User: The site on this Spirosoma YCII-related domain-containing protein mixes acidic and basic side chains with hydrophobic ones, across helices, strands and loops. How does an antibody Fv satisfy the polar groups while covering the greasy ones?

Target: MQYIIHAYDHTDPDALDRRMAARPAHFTYVSQLKEKGQFLLGGALLDPAGKMIGSMLMLNMETEDQLNEYLKNDPYIVQGVWDTIDVKPFRQANV

Starting Fv: VH: QVQLVESGGGLVQPGGSLRLSCAASGLDFAEYPMNWVRQAPGKGLEWVSVIFGSGSTYYADSVKGRFTISRHNSKNTLYLEMNSLRPEDTAVYYCARKEVTFYTQSYVWGQGTTVTVSS VL: DIQLTQSPSSLSASVGDRVTITCQASQDVSKYLNWYQQKPGKAPKLLIYDASNLYTGVPSRFSASGSGTDFTFTISSLQPEDIATYYCQHLKRSRGPLLTFGGGTKVEIK

Predicted complex (target, then binder):
Amino acid sequence: MQYIIHAYDHTDPDALDRRMAARPAHFTYVSQLKEKGQFLLGGALLDPAGKMIGSMLMLNMETEDQLNEYLKNDPYIVQGVWDTIDVKPFRQANV
Amino acid sequence: QVQLVESGGGLVQPGGSLRLSCAASGLDFAEYPMNWVRQAPGKGLEWVSVIFGSGSTYYADSVKGRFTISRHNSKNTLYLEMNSLRPEDTAVYYCARKEVTFYTQSYVWGQGTTVTVSS
Amino acid sequence: DIQLTQSPSSLSASVGDRVTITCQASQDVSKYLNWYQQKPGKAPKLLIYDASNLYTGVPSRFSASGSGTDFTFTISSLQPEDIATYYCQHLKRSRGPLLTFGGGTKVEIK
């Protein structure tokens, strides 16, 4: 099953610094998911001025347990980069 | 699985000091943001403070300069050092950690520890 | 600080009644207002995030709306298991990781 994640960062003055500190670990973790075929696409959500304020990820998980394991372990979740996290089952359009 | 147990509450006079502890089990403590939240008698929930894995801390305006949040990662223990206590600090104090699953984003709470500030 | 004022502080209603709770913020919080349910002796549960979005697994009888300073939470048909205290909580993006709650609304069955 594919899942889409829209996650938004905290809005405190240190929020961007916290994201940047966690980003190398996040990229390493997501790269491992990509090698397993579990990460399909992702990137930063930006405000109109181009500041990173969140993330979008498209994941491919065989089971809900794999999704919940991701939600327990992503450095952006663990280190508190993301405040709000919206997860939806997703079907990519075939166009 | 995640369990949080607060301790260290008690009766203290105005202007006094107290240190609360929160023992955590069943989680990787060192990286997670940890919170203190309090509930005065007959009142709602009030967020007090957070500490992030990075060591960054934030406080509610009502406690800034008087309270200090800290953690001891090898002991899986969160602390709240409370100084210059006031009667309005009387509350049940909870430690809390956000838990995220596909269906639920909620907080894991301890049972709370009671602080009473009175003469 | 941003203050949240909930109304009413308590209410009694019959099973099947429509219940409405309001939350007023002292400053514009855009859509960054959540609603929580707390039953006695239990941890608060998230019901609504970002003013109007129903959290996964929450029954459809719960809904909410609002933006800016005025927010409304509704139970369309009150059930016995809905006896709880309900809190609004803000997370304004321009302020830090503050979790500020309203005073709560205690909902009881007549």

Expert: At the start, the heavy chain makes most of the contacts, while light CDR-L3 meets the target loop at T11 and D12. Numbering is sequential along each chain. Every structure and effect on binding here is computed, not measured. Each variant is compared with the incumbent, the best design so far.

User: How is binding affected by light K92→W?

Expert: Positively, in the prediction, so this becomes the incumbent. The CDR-L3 lysine has no lasting contact, whereas tryptophan lies against target Y8 and T84, probably covering strand surface that suits a broad ring. Light Y32 also gains contact with target D86, and the light L91 and R93 backbones hydrogen-bond to target T84 and D83, respectively.

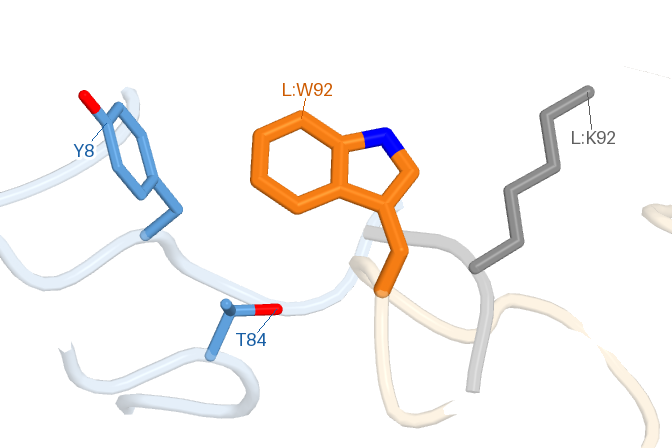
Light K92→W beside target Y8 and T84, with the old side chain gray, the new one orange and target residues blue. These views use one predicted model apiece and draw its polar contacts as dashes; a bond that most other predictions lack is treated as absent in the text.

User: How does binding shift with heavy T101→N + light R95→L?

Expert: It is predicted to shift downward. Either residue at heavy 101, in CDR-H3, only grazes target N68 and L71. Leucine keeps arginine's contact with target T11 but cannot donate its hydrogen bond. Nearby, light R93 loses backbone bonds to target T11, D83 and T84, so a disturbed CDR-L3 may be the cost.

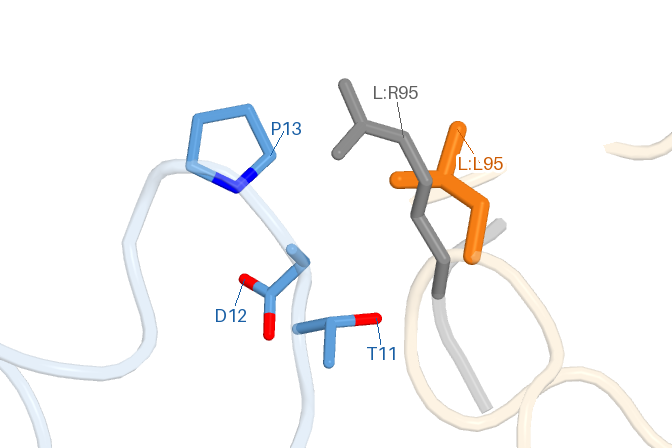
Light R95→L near target T11, D12 and P13.

User: After heavy F102→N + light R93→S, does binding go down?

Expert: Yes, predicted binding falls steeply, and no reliable pose emerges. In the incumbent, heavy F102 covers target Y3, E64, L67, V87 and P89, while light R93 rests on target Y8 and T11 and bonds to the D9 backbone. Either loss could be responsible.

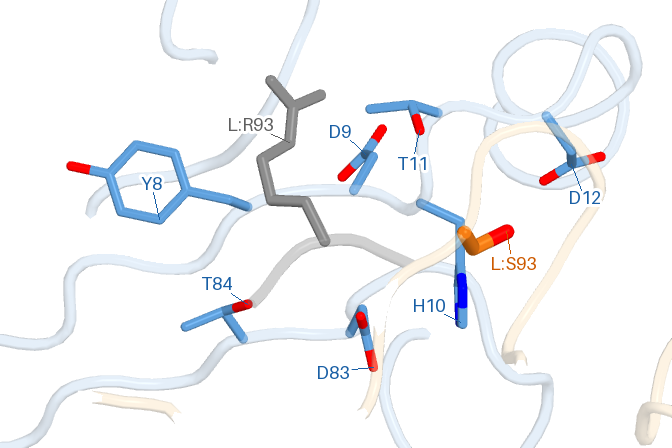
Light R93→S laid onto the incumbent's pose, with target Y8, D9 to D12, D83 and T84.

User: If light Y32→S were the only difference, would binding remain the same?

Expert: No, it would be expected to decrease. This CDR-L1 tyrosine sits against target T84 and D86 and hydrogen-bonds to D86. Serine also has a hydroxyl but appears too short to reach. Light W92 loses target Y8 too, suggesting the ring supports its neighbours.

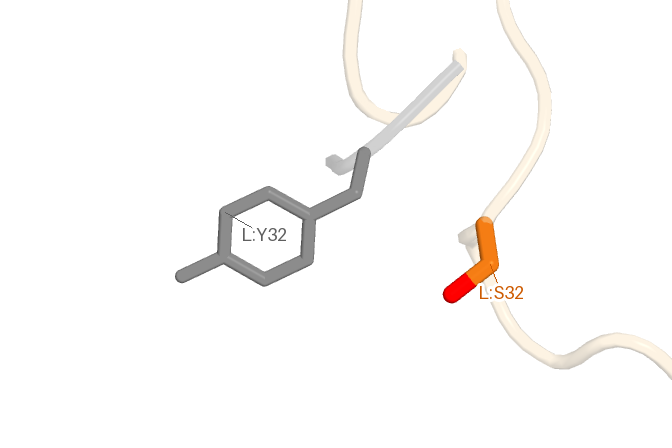
Light Y32→S, with no target residue close enough to be drawn.

User: What is the effect of heavy E31→A + heavy F52→D?

Expert: Negative, as modelled. Position 31, in CDR-H1, only brushes target V78 either way. In CDR-H2, F52 lies against target R18 and G80, whereas aspartate merely skims Q79 and forms no salt bridge with R18. Losing the ring is the likelier cause, though neither swap is isolated.

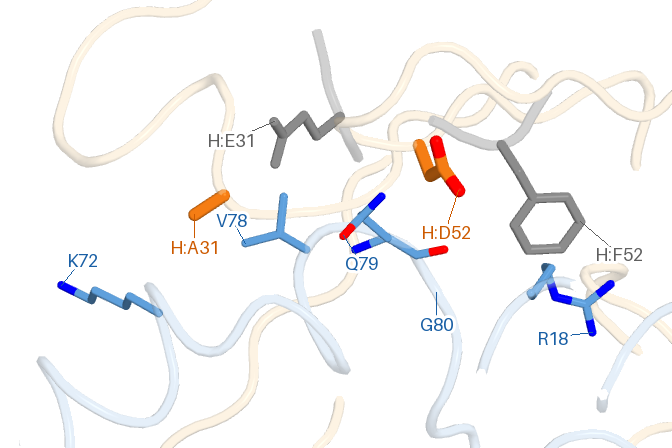
Heavy F52→D and E31→A near target R18, K72, V78, Q79 and G80.

User: Does binding shift with heavy Y58→F + heavy T101→Q?

Expert: It shifts downward in the prediction. Y58, in CDR-H2, hydrogen-bonds to target D12 and D14. Phenylalanine touches both but has no hydroxyl to offer their carboxylates, a plausible penalty. Glutamine at 101 stays as marginal as threonine, though it may share the blame.

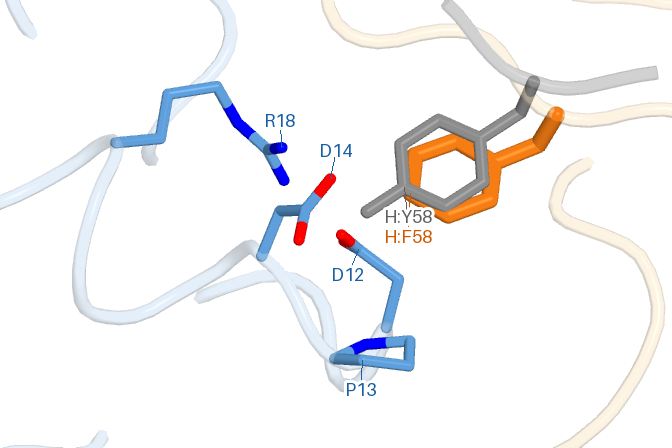
Heavy Y58→F beside target D12, P13, D14 and R18.

User: Does binding drop after heavy E31→N + heavy F102→A?

Expert: No, predicted binding rises instead, and both swaps enter the incumbent. Asparagine settles against target V78, which glutamate only brushes, and heavy G53 gains a backbone-to-backbone hydrogen bond with V78. Alanine gives up the ring's broad packing and the backbone bond to target N68. Perhaps a neutral 31 and a smaller 102 let the heavy loops seat better, but the credit cannot be divided.

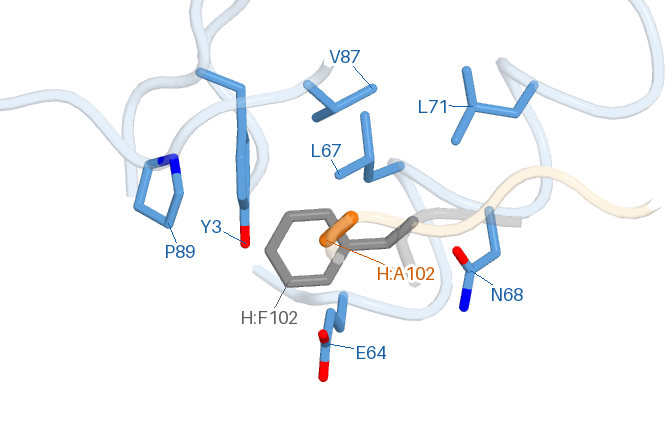
Heavy F102→A facing target Y3, E64, L67, N68, L71, V87 and P89.

User: Would binding remain the same with heavy Y58→F + light R93→K?

Expert: No, it would decrease sharply, by the computation. Heavy 58 loses its hydrogen bonds, now to target D14 and R18. Light R93 packs against target Y8, T11 and I53 and bonds to the D9 backbone, whereas lysine only skims D83 and T84. Charge is preserved, so arginine's flat, hydrogen-bonding guanidinium probably matters, although the tyrosine changes too.

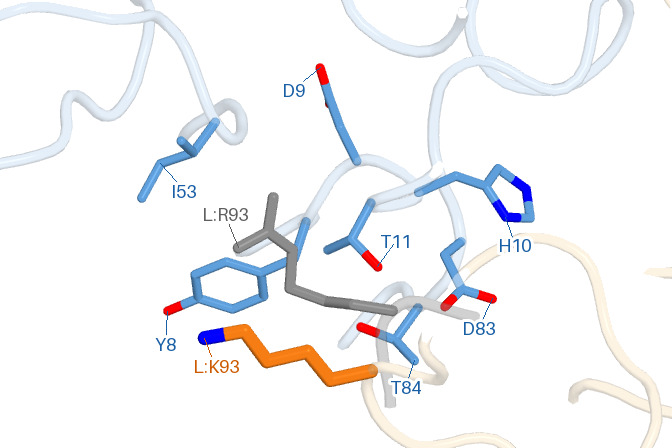
Light R93→K among target Y8, D9, H10, T11, I53, D83 and T84.

User: How do heavy K98→N + light Y32→V affect binding?

Expert: Very negatively, in the prediction, with no trustworthy pose to inspect. In the incumbent, heavy K98 of CDR-H3 forms a salt bridge with target D83 and bonds to its backbone. Asparagine lacks that charge and reach, and valine lacks tyrosine's hydroxyl for target D86. Removing both aspartates' partners may be too much.

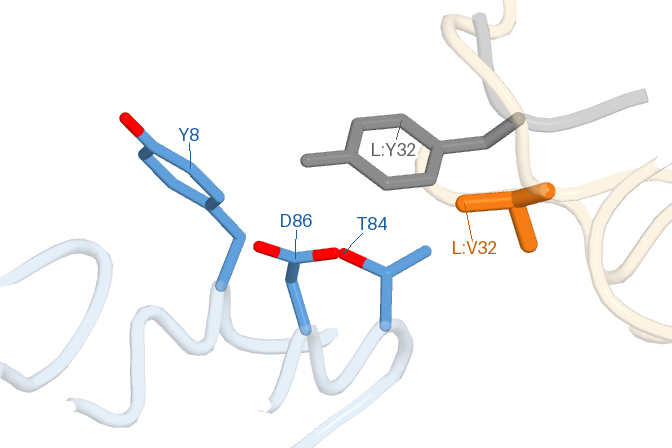
Light Y32→V with target Y8, T84 and D86.

User: Which way, if any, does binding shift with heavy A102→Y + light L91→G?

Expert: Downward, as computed. Tyrosine recovers the contacts phenylalanine makes at heavy 102, but the heavy G53 bond to target V78 disappears. Glycine at light 91 loses the backbone bond to target T84, perhaps by loosening CDR-L3. Refilling the patch around target L67 does not guarantee a gain.

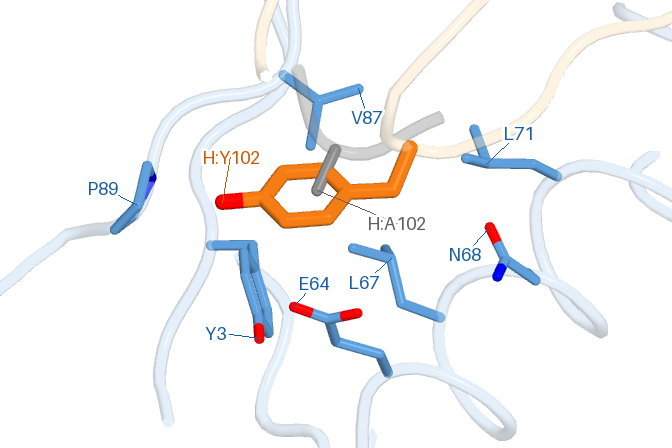
Heavy A102→Y facing target Y3, E64, L67, N68, L71, V87 and P89.

User: Is binding lower after heavy T101→L + light Y32→H?

Expert: Yes, it is predicted to be much lower. Leucine gains packing against target N68. Histidine keeps target T84 but loses D86, probably because its shorter ring cannot reach. That agrees with the serine variant, though leucine may also contribute.

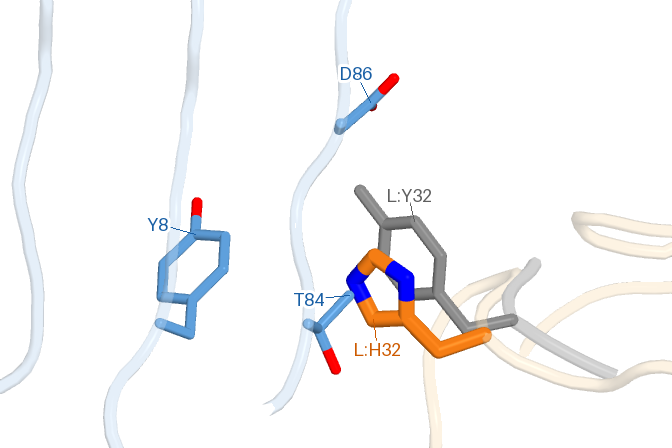
Light Y32→H near target Y8, T84 and D86.

User: With only heavy T101→S + heavy Y103→W, would binding stay the same?

Expert: No, the expectation is a decrease. Serine remains peripheral, and tryptophan keeps this CDR-H3 position against target E64 while adding a hydrogen bond. Those local contacts do not explain the decline. Farther away, heavy F52 loses target Q79 and heavy G53 its bond to V78, which may matter more.

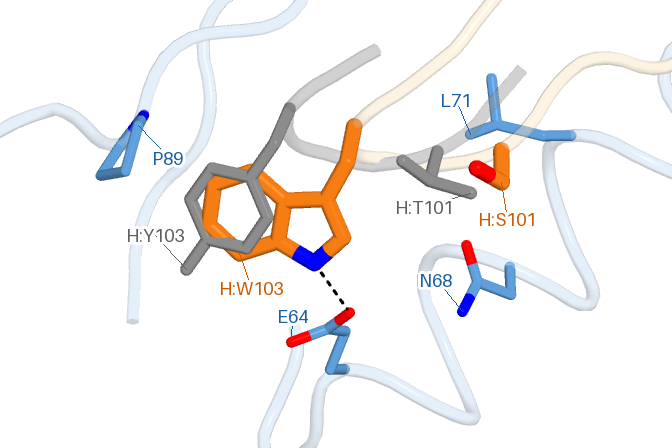
Heavy Y103→W and T101→S near target E64, N68, L71 and P89.

User: How does binding respond to heavy Y32→F?

Expert: Negatively, according to the prediction. This CDR-H1 tyrosine rests against target K72, while phenylalanine hardly reaches it. No hydrogen bond is lost, so looser packing is the tentative explanation.

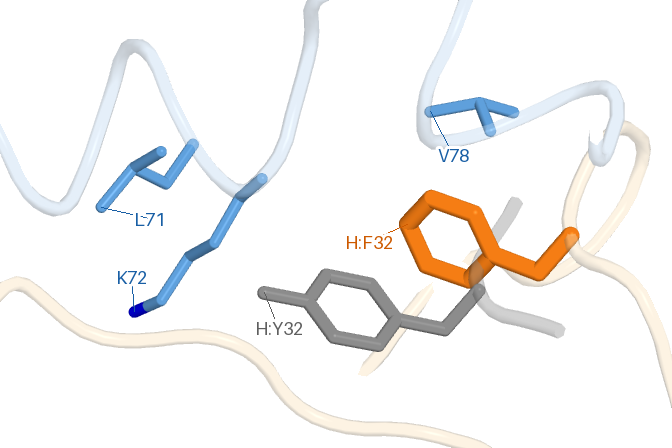
Heavy Y32→F near target L71, K72 and V78.

User: Is there any shift with heavy Y32→L + light R95→A?

Expert: Predicted binding shifts upward, and both swaps join the incumbent. Leucine keeps the contact with target K72, plausibly along the lysine's hydrocarbon stem. Alanine gives up arginine's bond to the target T11 backbone but fits against T11 and D12. Neither a ring at heavy 32 nor a charge at light 95 seems necessary, but which swap helps is unresolved.

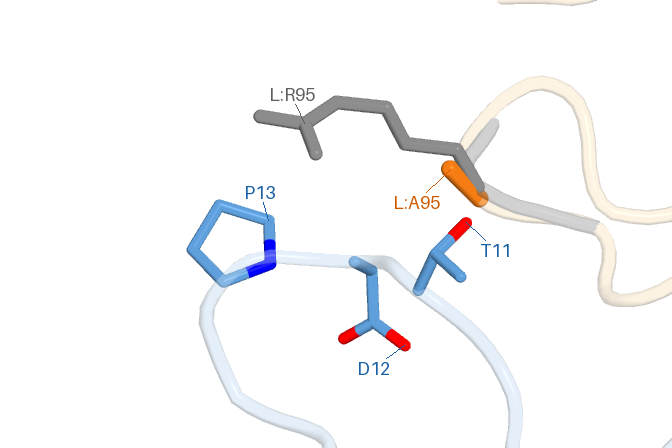
Light R95→A beside target T11, D12 and P13.

User: Does binding go down after light S94→N?

Expert: No, it stays about level in the prediction, and the incumbent keeps serine. Both residues hydrogen-bond to target D83 by the side chain and to H10, T11 and D83 by the backbone, which probably makes them interchangeable.

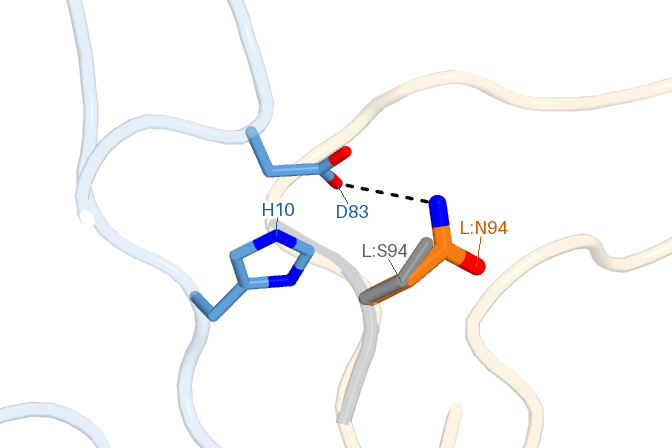
Light S94→N beside target H10 and D83.

User: Which design is best overall, and what does this target want?

Expert: The best carries heavy E31→N + Y32→L + F102→A and light K92→W + R95→A. It is predicted to bind far better than the start, with a confidently modelled interface.

Final Fv: VH: QVQLVESGGGLVQPGGSLRLSCAASGLDFANLPMNWVRQAPGKGLEWVSVIFGSGSTYYADSVKGRFTISRHNSKNTLYLEMNSLRPEDTAVYYCARKEVTAYTQSYVWGQGTTVTVSS VL: DIQLTQSPSSLSASVGDRVTITCQASQDVSKYLNWYQQKPGKAPKLLIYDASNLYTGVPSRFSASGSGTDFTFTISSLQPEDIATYYCQHLWRSAGPLLTFGGGTKVEIK

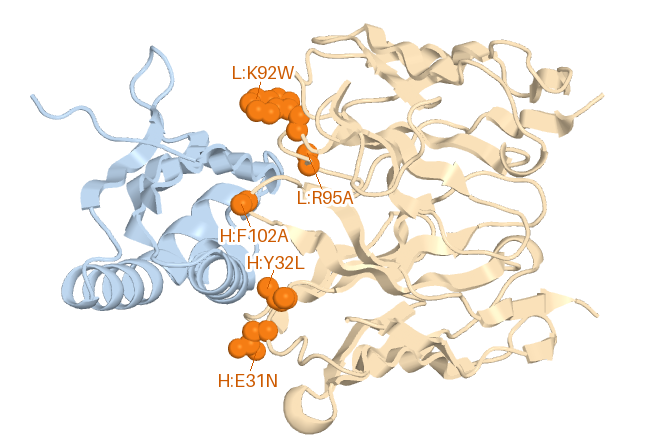
The final complex, target pale blue and binder pale orange, with side chains that differ from the start as orange spheres.

The predictions favor aromatic cover for the target's strands: tryptophan at light 92 against Y8 and T84, and tyrosine at light 32 reaching D86. Single swaps support both. Evidence from paired swaps favors arginine at light 93 beside target Y8 and the D9 backbone, lysine at heavy 98 for D83, tyrosine at heavy 58 for D14 and R18, and phenylalanine at heavy 52 against R18 and G80.

Along the target's helices, they favor modest, neutral side chains: asparagine at heavy 31 by V78, leucine at heavy 32 by K72, and alanine at heavy 102. At the target's T11 loop, alanine suffices at light 95, with serine or asparagine at light 94.

They argue against shortening light Y32, putting phenylalanine at heavy 32, and disturbing the CDR-L3 backbone bonds. Every variant that changes heavy T101 or replaces light R93 also fares worse, though always alongside another swap.